# Substitutions in a minibinder against a DUF985 domain-containing protein

The starting design is a helical minibinder of 64 residues, modelled with its second and third helices lying against a DUF985 domain-containing protein from Actinomycetes.

Target sequence: MTKDQAALPEWAQPLGLTPHPEGGWYAETWRSELILPAASLPGYDGDRAAGTAIYFVLLPGEESAWHTVRGAEMWLFHRGAPVELDLGGDGAVPIGVGPTGIEHTETIVVGPDIAAGHRPQALVPPGHWQRARAVGTEAALVSCVVVPGFDFADFRLA

Starting design: NRERYRNMTRYQIEQKMRMLELAMKYLLRKMAESPDGYDERLERQYRNAVEVYDELMEILEEMQ

Structure prediction before any mutation:
Amino acid sequence: MTKDQAALPEWAQPLGLTPHPEGGWYAETWRSELILPAASLPGYDGDRAAGTAIYFVLLPGEESAWHTVRGAEMWLFHRGAPVELDLGGDGAVPIGVGPTGIEHTETIVVGPDIAAGHRPQALVPPGHWQRARAVGTEAALVSCVVVPGFDFADFRLA
Amino acid sequence: NRERYRNMTRYQIEQKMRMLELAMKYLLRKMAESPDGYDERLERQYRNAVEVYDELMEILEEMQ
């Protein structure tokens, strides 16, 4: 465990997290040994693992910036603060950024309180814009599963 | 000290290094956008990214 892990809550320090390009902290926990050949993956530039999973942590005040992933991405809540996940459509730019600055995005609260309308899991469709933030004063821990599995070539920041 | 990366393939190491490079660029931009051009939390994240990148580069060189 490096000294710089001390910025994370004590419970997160053993997870091997490193900074994510979108913001927050992540560690890949699973990469499928089943490989999907490029010939079966329209729109992909090569083979992919069948799926990948990460732990993803947002500290209070951190955001996952607007980004897309080519594959579908499932967010799964584990502990801490609920996460507000905004979807921004599948266009060239996220919905909610227009000439007048007024557009609507769908917001899903990924969290444990089903009675309050939280969803413990949420799906981002392939190629859709997404951003997120932890709500409140605690760090949030989720898993994110990407199918077909994640490759850097599939990732785009706004 | 390197045991958390011991099971990674060359492909996985290279992918993570590309991710760290982009994360470093993001963090520098966020620091420049901060009111004082500095943010202690962002600086610590940046230093973590550099440290991990250097560790992975050494591992990758040993695979050659």

Helix 2 runs from a polar patch of the target (Glu28, Arg31, Asp151) across a largely nonpolar surface around Pro21 and Phe152. Helix 3 covers the target's Pro19 and Trp25 and approaches its N-terminus. All structures and binding outcomes are computed, not measured. Each mutant is made from, and compared with, the best design so far, called the baseline.

## Q15N

Q15N is flagged for a large predicted loss of affinity. Binder Gln15, in helix 2, hydrogen-bonds to the backbone of target Phe152. Asparagine offers the same amide on a shorter side chain, which may fit less well, but the mutant has no reliable pose in which to check this.

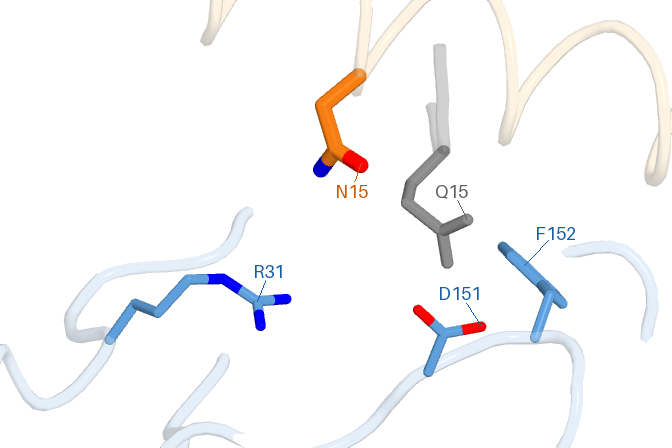
Q15N near target Arg31, Asp151 and Phe152, with the old side chain in gray, the new one in orange and target residues in blue. These views use one predicted model apiece and draw its polar contacts as dashes; the text goes by what most predictions agree on, which may be fewer bonds.

## M19K

Set against the baseline, M19K is predicted to bind far more weakly. Binder Met19, midway along helix 2, nestles among target His20, Pro21, Tyr26, Phe150 and Phe152. The lysine mutant cannot be placed with confidence, plausibly because burying a charge among these rings is costly.

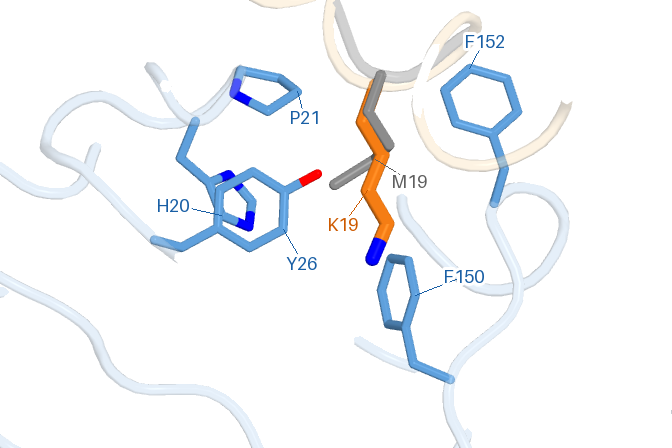
M19K laid onto the earlier pose, with target His20, Pro21, Tyr26, Phe150 and Phe152.

## M19H and N48Y

The M19H/N48Y mutant behaves in the model as a severely compromised binder. Besides replacing Met19 with a rigid, polar ring, it enlarges binder Asn48 in helix 3, which hydrogen-bonds to target Thr2 and rests on Pro19 and Trp25. No dependable pose emerges, and either substitution could be responsible.

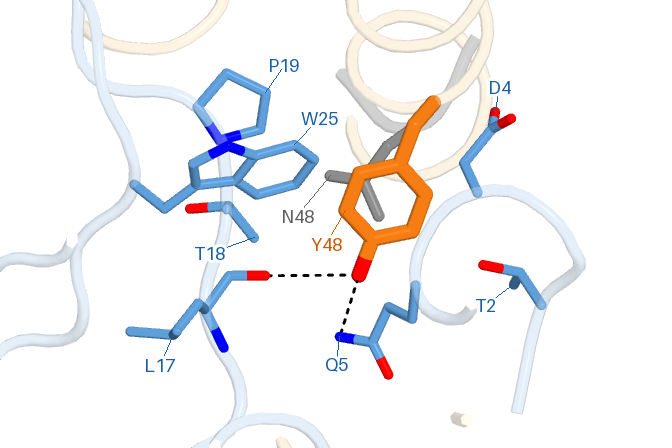
N48Y with target Thr2, Asp4, Pro19, Trp25 and nearby residues.

## R44Y

A large computed loss of affinity is flagged for R44Y. Binder Arg44, in helix 3, only grazes target Asp4, Ala6 and Ala7, yet the tyrosine mutant has no trustworthy pose. Such marginal contacts do not explain the result.

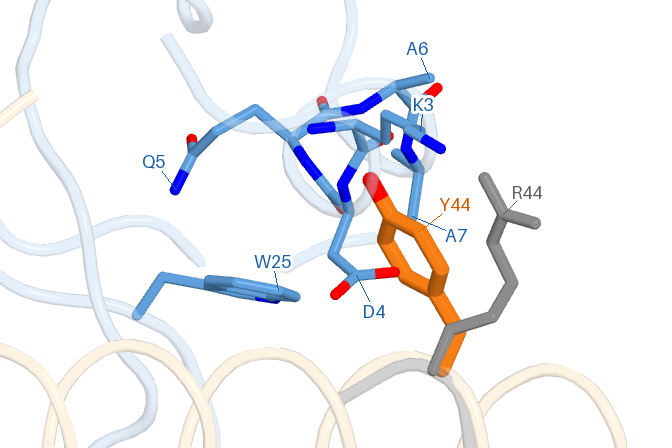
R44Y laid onto the earlier pose, with target Lys3 through Ala7 and Trp25.

## Q45K

Compared with the baseline, Q45K has superior predicted binding. Binder Gln45, in helix 3, leans on target Trp25. Lysine keeps that contact, adds Pro19 and forms a salt bridge with target Glu62, while binder Arg44 settles against target Lys3. Lysine probably suits the site because its hydrocarbon stem can cover the rings while its charged tip reaches the acid. Q45K is carried forward into the baseline.

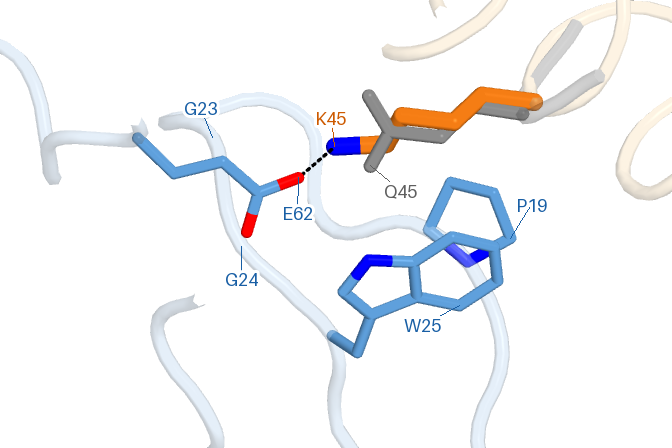
Q45K with target Pro19, Gly23, Gly24, Trp25 and Glu62.

## E40W and R44E

The E40W/R44E mutant is modelled as a binder about equivalent to the baseline. In helix 3, binder Glu40 hardly reaches target Met1, whereas tryptophan lies against Ala7. Glu44 gives up the arginine's contacts with target Met1 and Lys3 and sits near the like charge of Asp4. Binder Tyr26 gains target Leu157, and binder Arg41 loses its hydrogen bond to the backbone of target Pro60. These changes may cancel, or each may matter little. Neither substitution is kept.

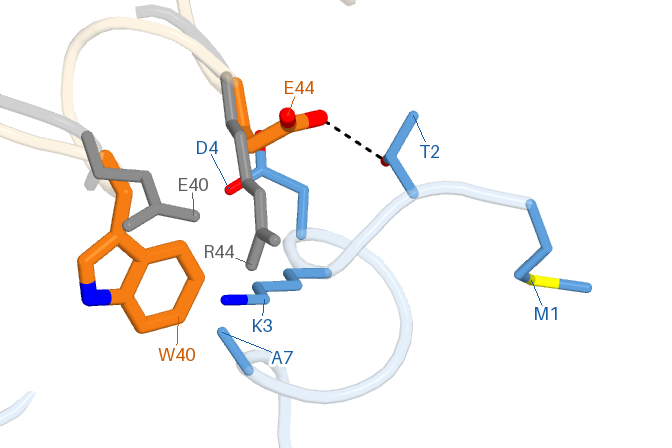
E40W and R44E with target Met1, Thr2, Lys3, Asp4 and Ala7.

## Q15N with Lys45 present

On this baseline, Q15N is flagged for a predicted loss of affinity. Like the glutamine, binder Asn15 touches target Asp151 and bonds to the Phe152 backbone, and it adds a hydrogen bond to Asp151. Binder Tyr11 also packs against Asp151, while Arg44 leaves target Lys3. The contacts offer no clear cause, but they show that an extra hydrogen bond need not improve a design.

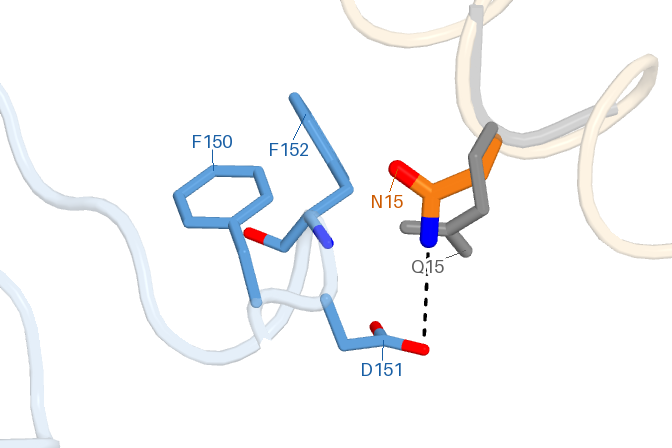
Q15N with target Phe150, Asp151 and Phe152.

## Y11R

Against the baseline, the computed binding of Y11R is far inferior. Binder Tyr11, early in helix 2, lies against target Arg31 and hydrogen-bonds to Asp151. Arginine makes a salt bridge with Asp151 but loses Arg31. The bond from binder Gln12 to target Glu28 also disappears, as does the contact of binder Arg44 with target Lys3. The tyrosine may help hold its neighbor in place, a role that a salt bridge does not fill.

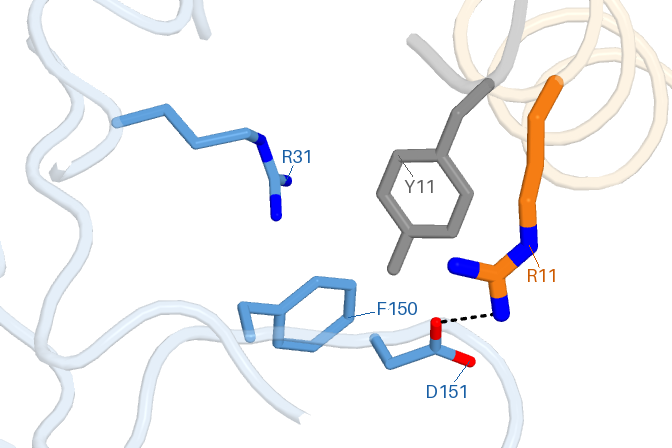
Y11R with target Arg31, Phe150 and Asp151.

## R41H

R41H behaves in the prediction much like the baseline. Binder Arg41, in helix 3, hydrogen-bonds to the backbone of target Pro60, and histidine bonds to nearby Glu62 instead. One polar link to this loop appears about as useful as the other. Binder Arg44 again leaves target Lys3, suggesting that this contact matters little. Arg41 is retained.

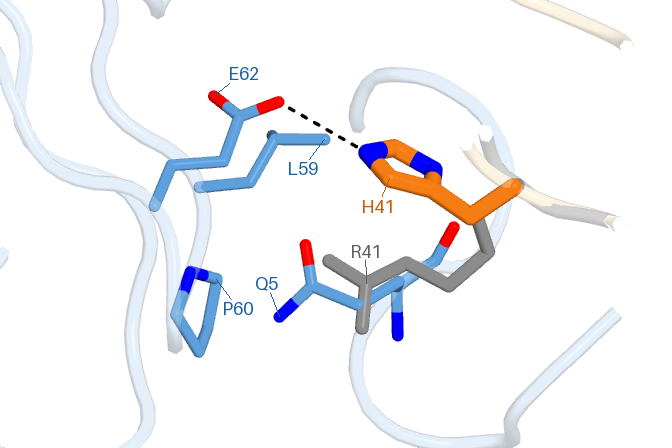
R41H with target Gln5, Leu59, Pro60 and Glu62.

## Y11L

The flag on Y11L is a large predicted drop in affinity. Leucine lacks the ring and hydroxyl with which binder Tyr11 meets target Arg31 and Asp151, and it finds no stable contact. Binder Gln12 also loses target Glu28 and Arg31, and binder Gln15 no longer packs against Asp151. This supports the inference that tyrosine steadies this whole end of the interface.

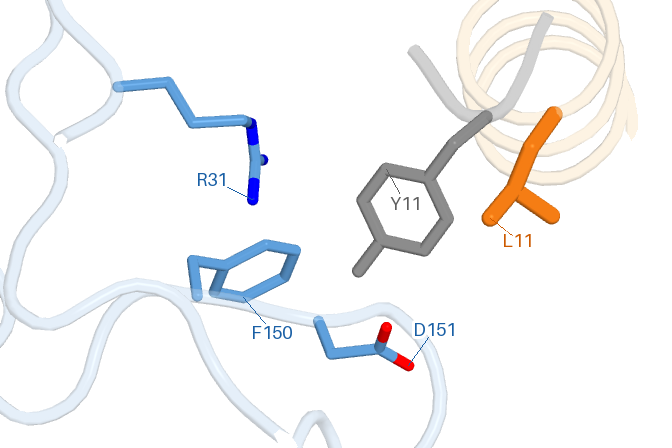
Y11L with target Arg31, Phe150 and Asp151.

## M19D and E40F

Set beside the baseline, M19D/E40F is expected to bind far less well. It puts a short acid where binder Met19 meets target His20, Pro21, Phe150 and Phe152, and a ring where binder Glu40 skims target Met1. The pose is unresolved. The acid is the likelier cause, given the result with lysine at position 19, but it is not tested alone.

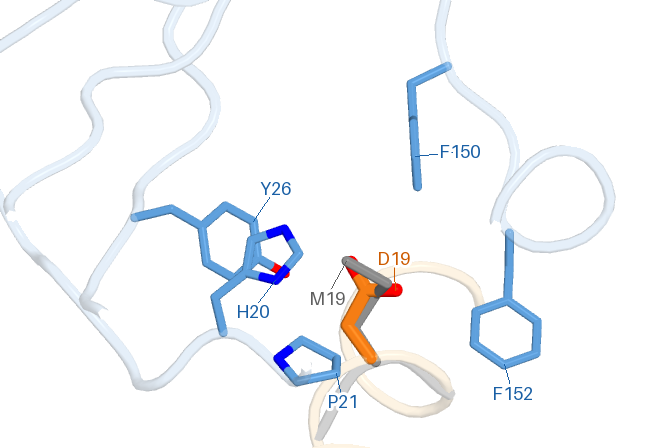
M19D laid onto the earlier pose, with target His20, Pro21, Tyr26, Phe150 and Phe152.

## L20I

L20I behaves as a much poorer binder in the model. At binder position 20, in helix 2, both side chains merely brush target Thr18 and Pro19. Elsewhere, binder Glu51 comes close to the like-charged target Asp4, and binder Arg44 leaves target Lys3. These small changes do not account for so large an effect. Isoleucine branches next to the backbone and may disturb the binder's own helix packing.

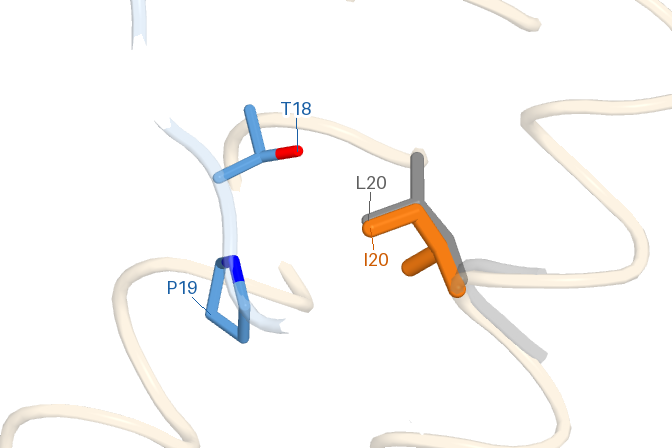
L20I with target Thr18 and Pro19.

## L22I and E40P

L22I/E40P is flagged for a steep computed fall in affinity. Binder Leu22, in helix 2, covers target Pro21, Phe152 and Phe155, whereas isoleucine misses Phe155. Binder Pro40 makes no lasting contact, and Arg44 parts from target Lys3. Reduced nonpolar packing or a proline-induced change in helix 3 could each contribute.

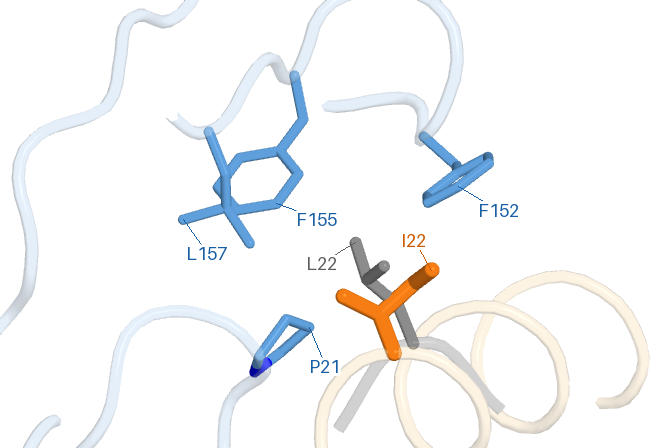
L22I with target Pro21, Phe152, Phe155 and Leu157.

## Y26K and N48V

Relative to the baseline, Y26K/N48V shows stronger predicted binding. Binder Tyr26, late in helix 2, sits only loosely near target Pro21, Ala65 and Leu157, while lysine packs against Leu157. Binder Asn48, in this baseline, scarcely meets target Leu17 through Pro19 and Trp25, while valine fits against Asp4, Pro19 and Trp25. Binder Arg44 loses target Lys3. Firmer packing probably explains the gain, although it cannot be assigned to either substitution alone. Both are carried forward.

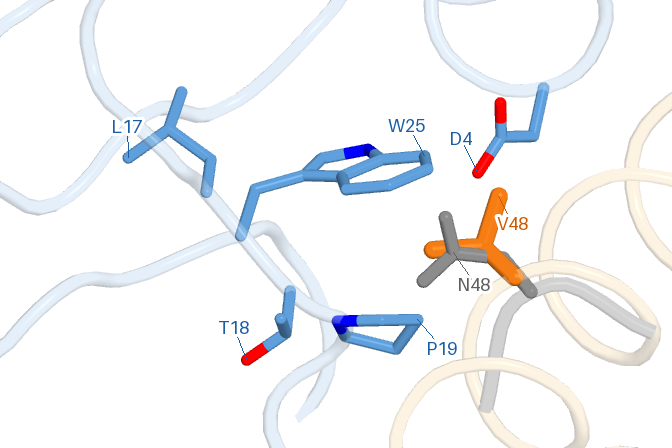
N48V with target Asp4, Leu17, Thr18, Pro19 and Trp25.

## Y11R with Lys26, Lys45 and Val48 present

On this baseline, Y11R acts as a greatly weakened binder in the prediction. The hydrogen bond from binder Tyr11 to target Asp151 is lost, arginine finds no steady partner, and the pose shifts. Binder Gln12 separates from target Glu28 and Arg31, and binder Met19 from target Tyr26. Once more, removing the tyrosine appears to loosen its neighbors.

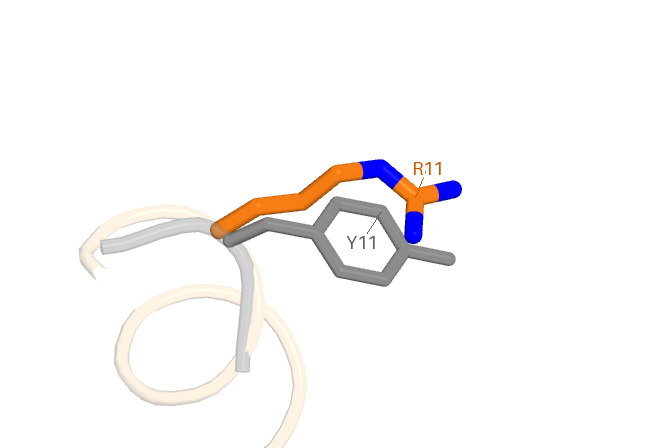
Y11R with the old binder laid onto the new pose, where no target residue is close enough to be drawn.

## L20F and E51N

A large modelled loss of affinity is flagged for L20F/E51N. Unlike the leucine, binder Phe20 presses on target Pro19, His20 and Pro21. In helix 3, binder Asn51 removes the like charge near target Asp4 but makes no steady contact. The binder shifts, bringing its Arg4 and Tyr5 onto target Thr18 and its Gln15 onto Phe152. Meanwhile its Gln12, Gln15 and Met19 lose packing with target Arg31, Asp151 and His20, respectively. The bulky ring may displace helix 2, though neither substitution is isolated.

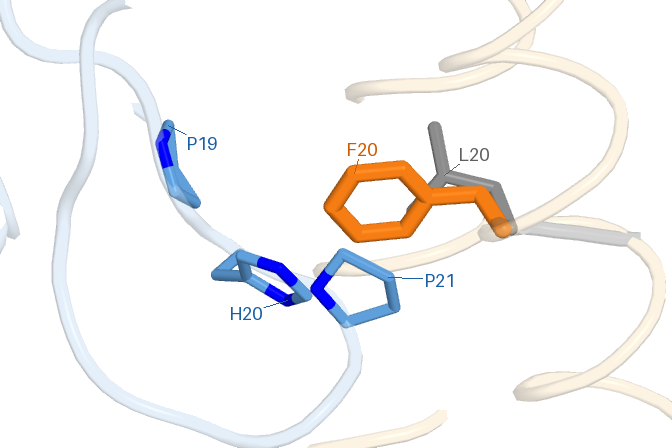
L20F with target Pro19, His20 and Pro21, the old binder laid onto the new pose.

## Q12K

When Q12K is set against the baseline, its predicted binding is far weaker. Binder Gln12, in helix 2, hydrogen-bonds to target Glu28 and rests against Arg31. The lysine mutant yields no credible pose. Lysine could in principle pair with Glu28, but a neutral amide may be better suited to a site that also holds a positive charge.

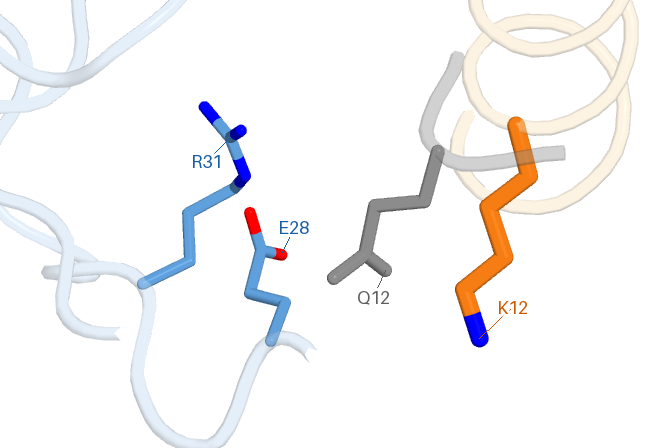
Q12K with target Glu28 and Arg31.

## Best design and preferences of the target

The best design carries Y26K, Q45K and N48V. It has a confidently modelled interface and is predicted to bind far better than the starting design.

Final design: NRERYRNMTRYQIEQKMRMLELAMKKLLRKMAESPDGYDERLERKYRVAVEVYDELMEILEEMQ

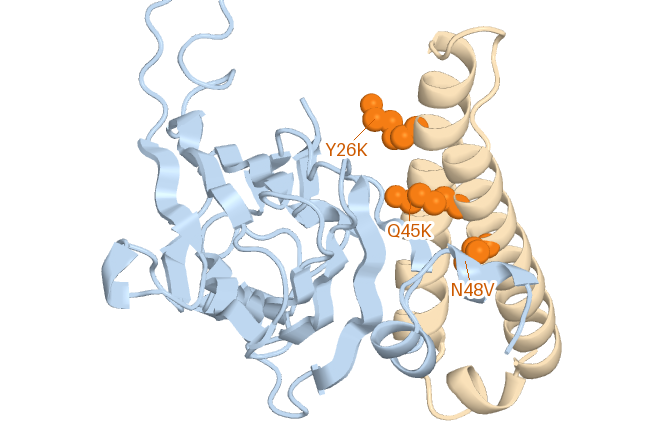
The final complex, with the target in pale blue, the binder in pale orange and the side chains at Y26K, Q45K and N48V as orange spheres.

At the polar end of binder helix 2, the predictions favor tyrosine at position 11 for target Asp151, glutamine at 12 for Glu28 and Arg31, and glutamine at 15 for the Phe152 backbone. In the middle, they favor a flexible nonpolar methionine at binder position 19, among the target's rings. Leucine is preferred at 20 and probably at 22, where it reaches target Phe155.

On binder helix 3, they favor lysine at 45, lying across target Pro19 and Trp25 and pairing with Glu62. A compact valine at 48 on the same rings is favored together with lysine at 26 against target Leu157. Binder position 41 accepts arginine or histidine, and positions 40 and 44 tolerate tryptophan and glutamate as a pair.

The predictions argue against charge at binder position 19, arginine or leucine at 11, lysine at 12, a shorter amide at 15, isoleucine at 20 and tyrosine at 44. They also argue against adding a salt bridge or a bulky contact when it comes at the cost of the contacts helix 2 already makes.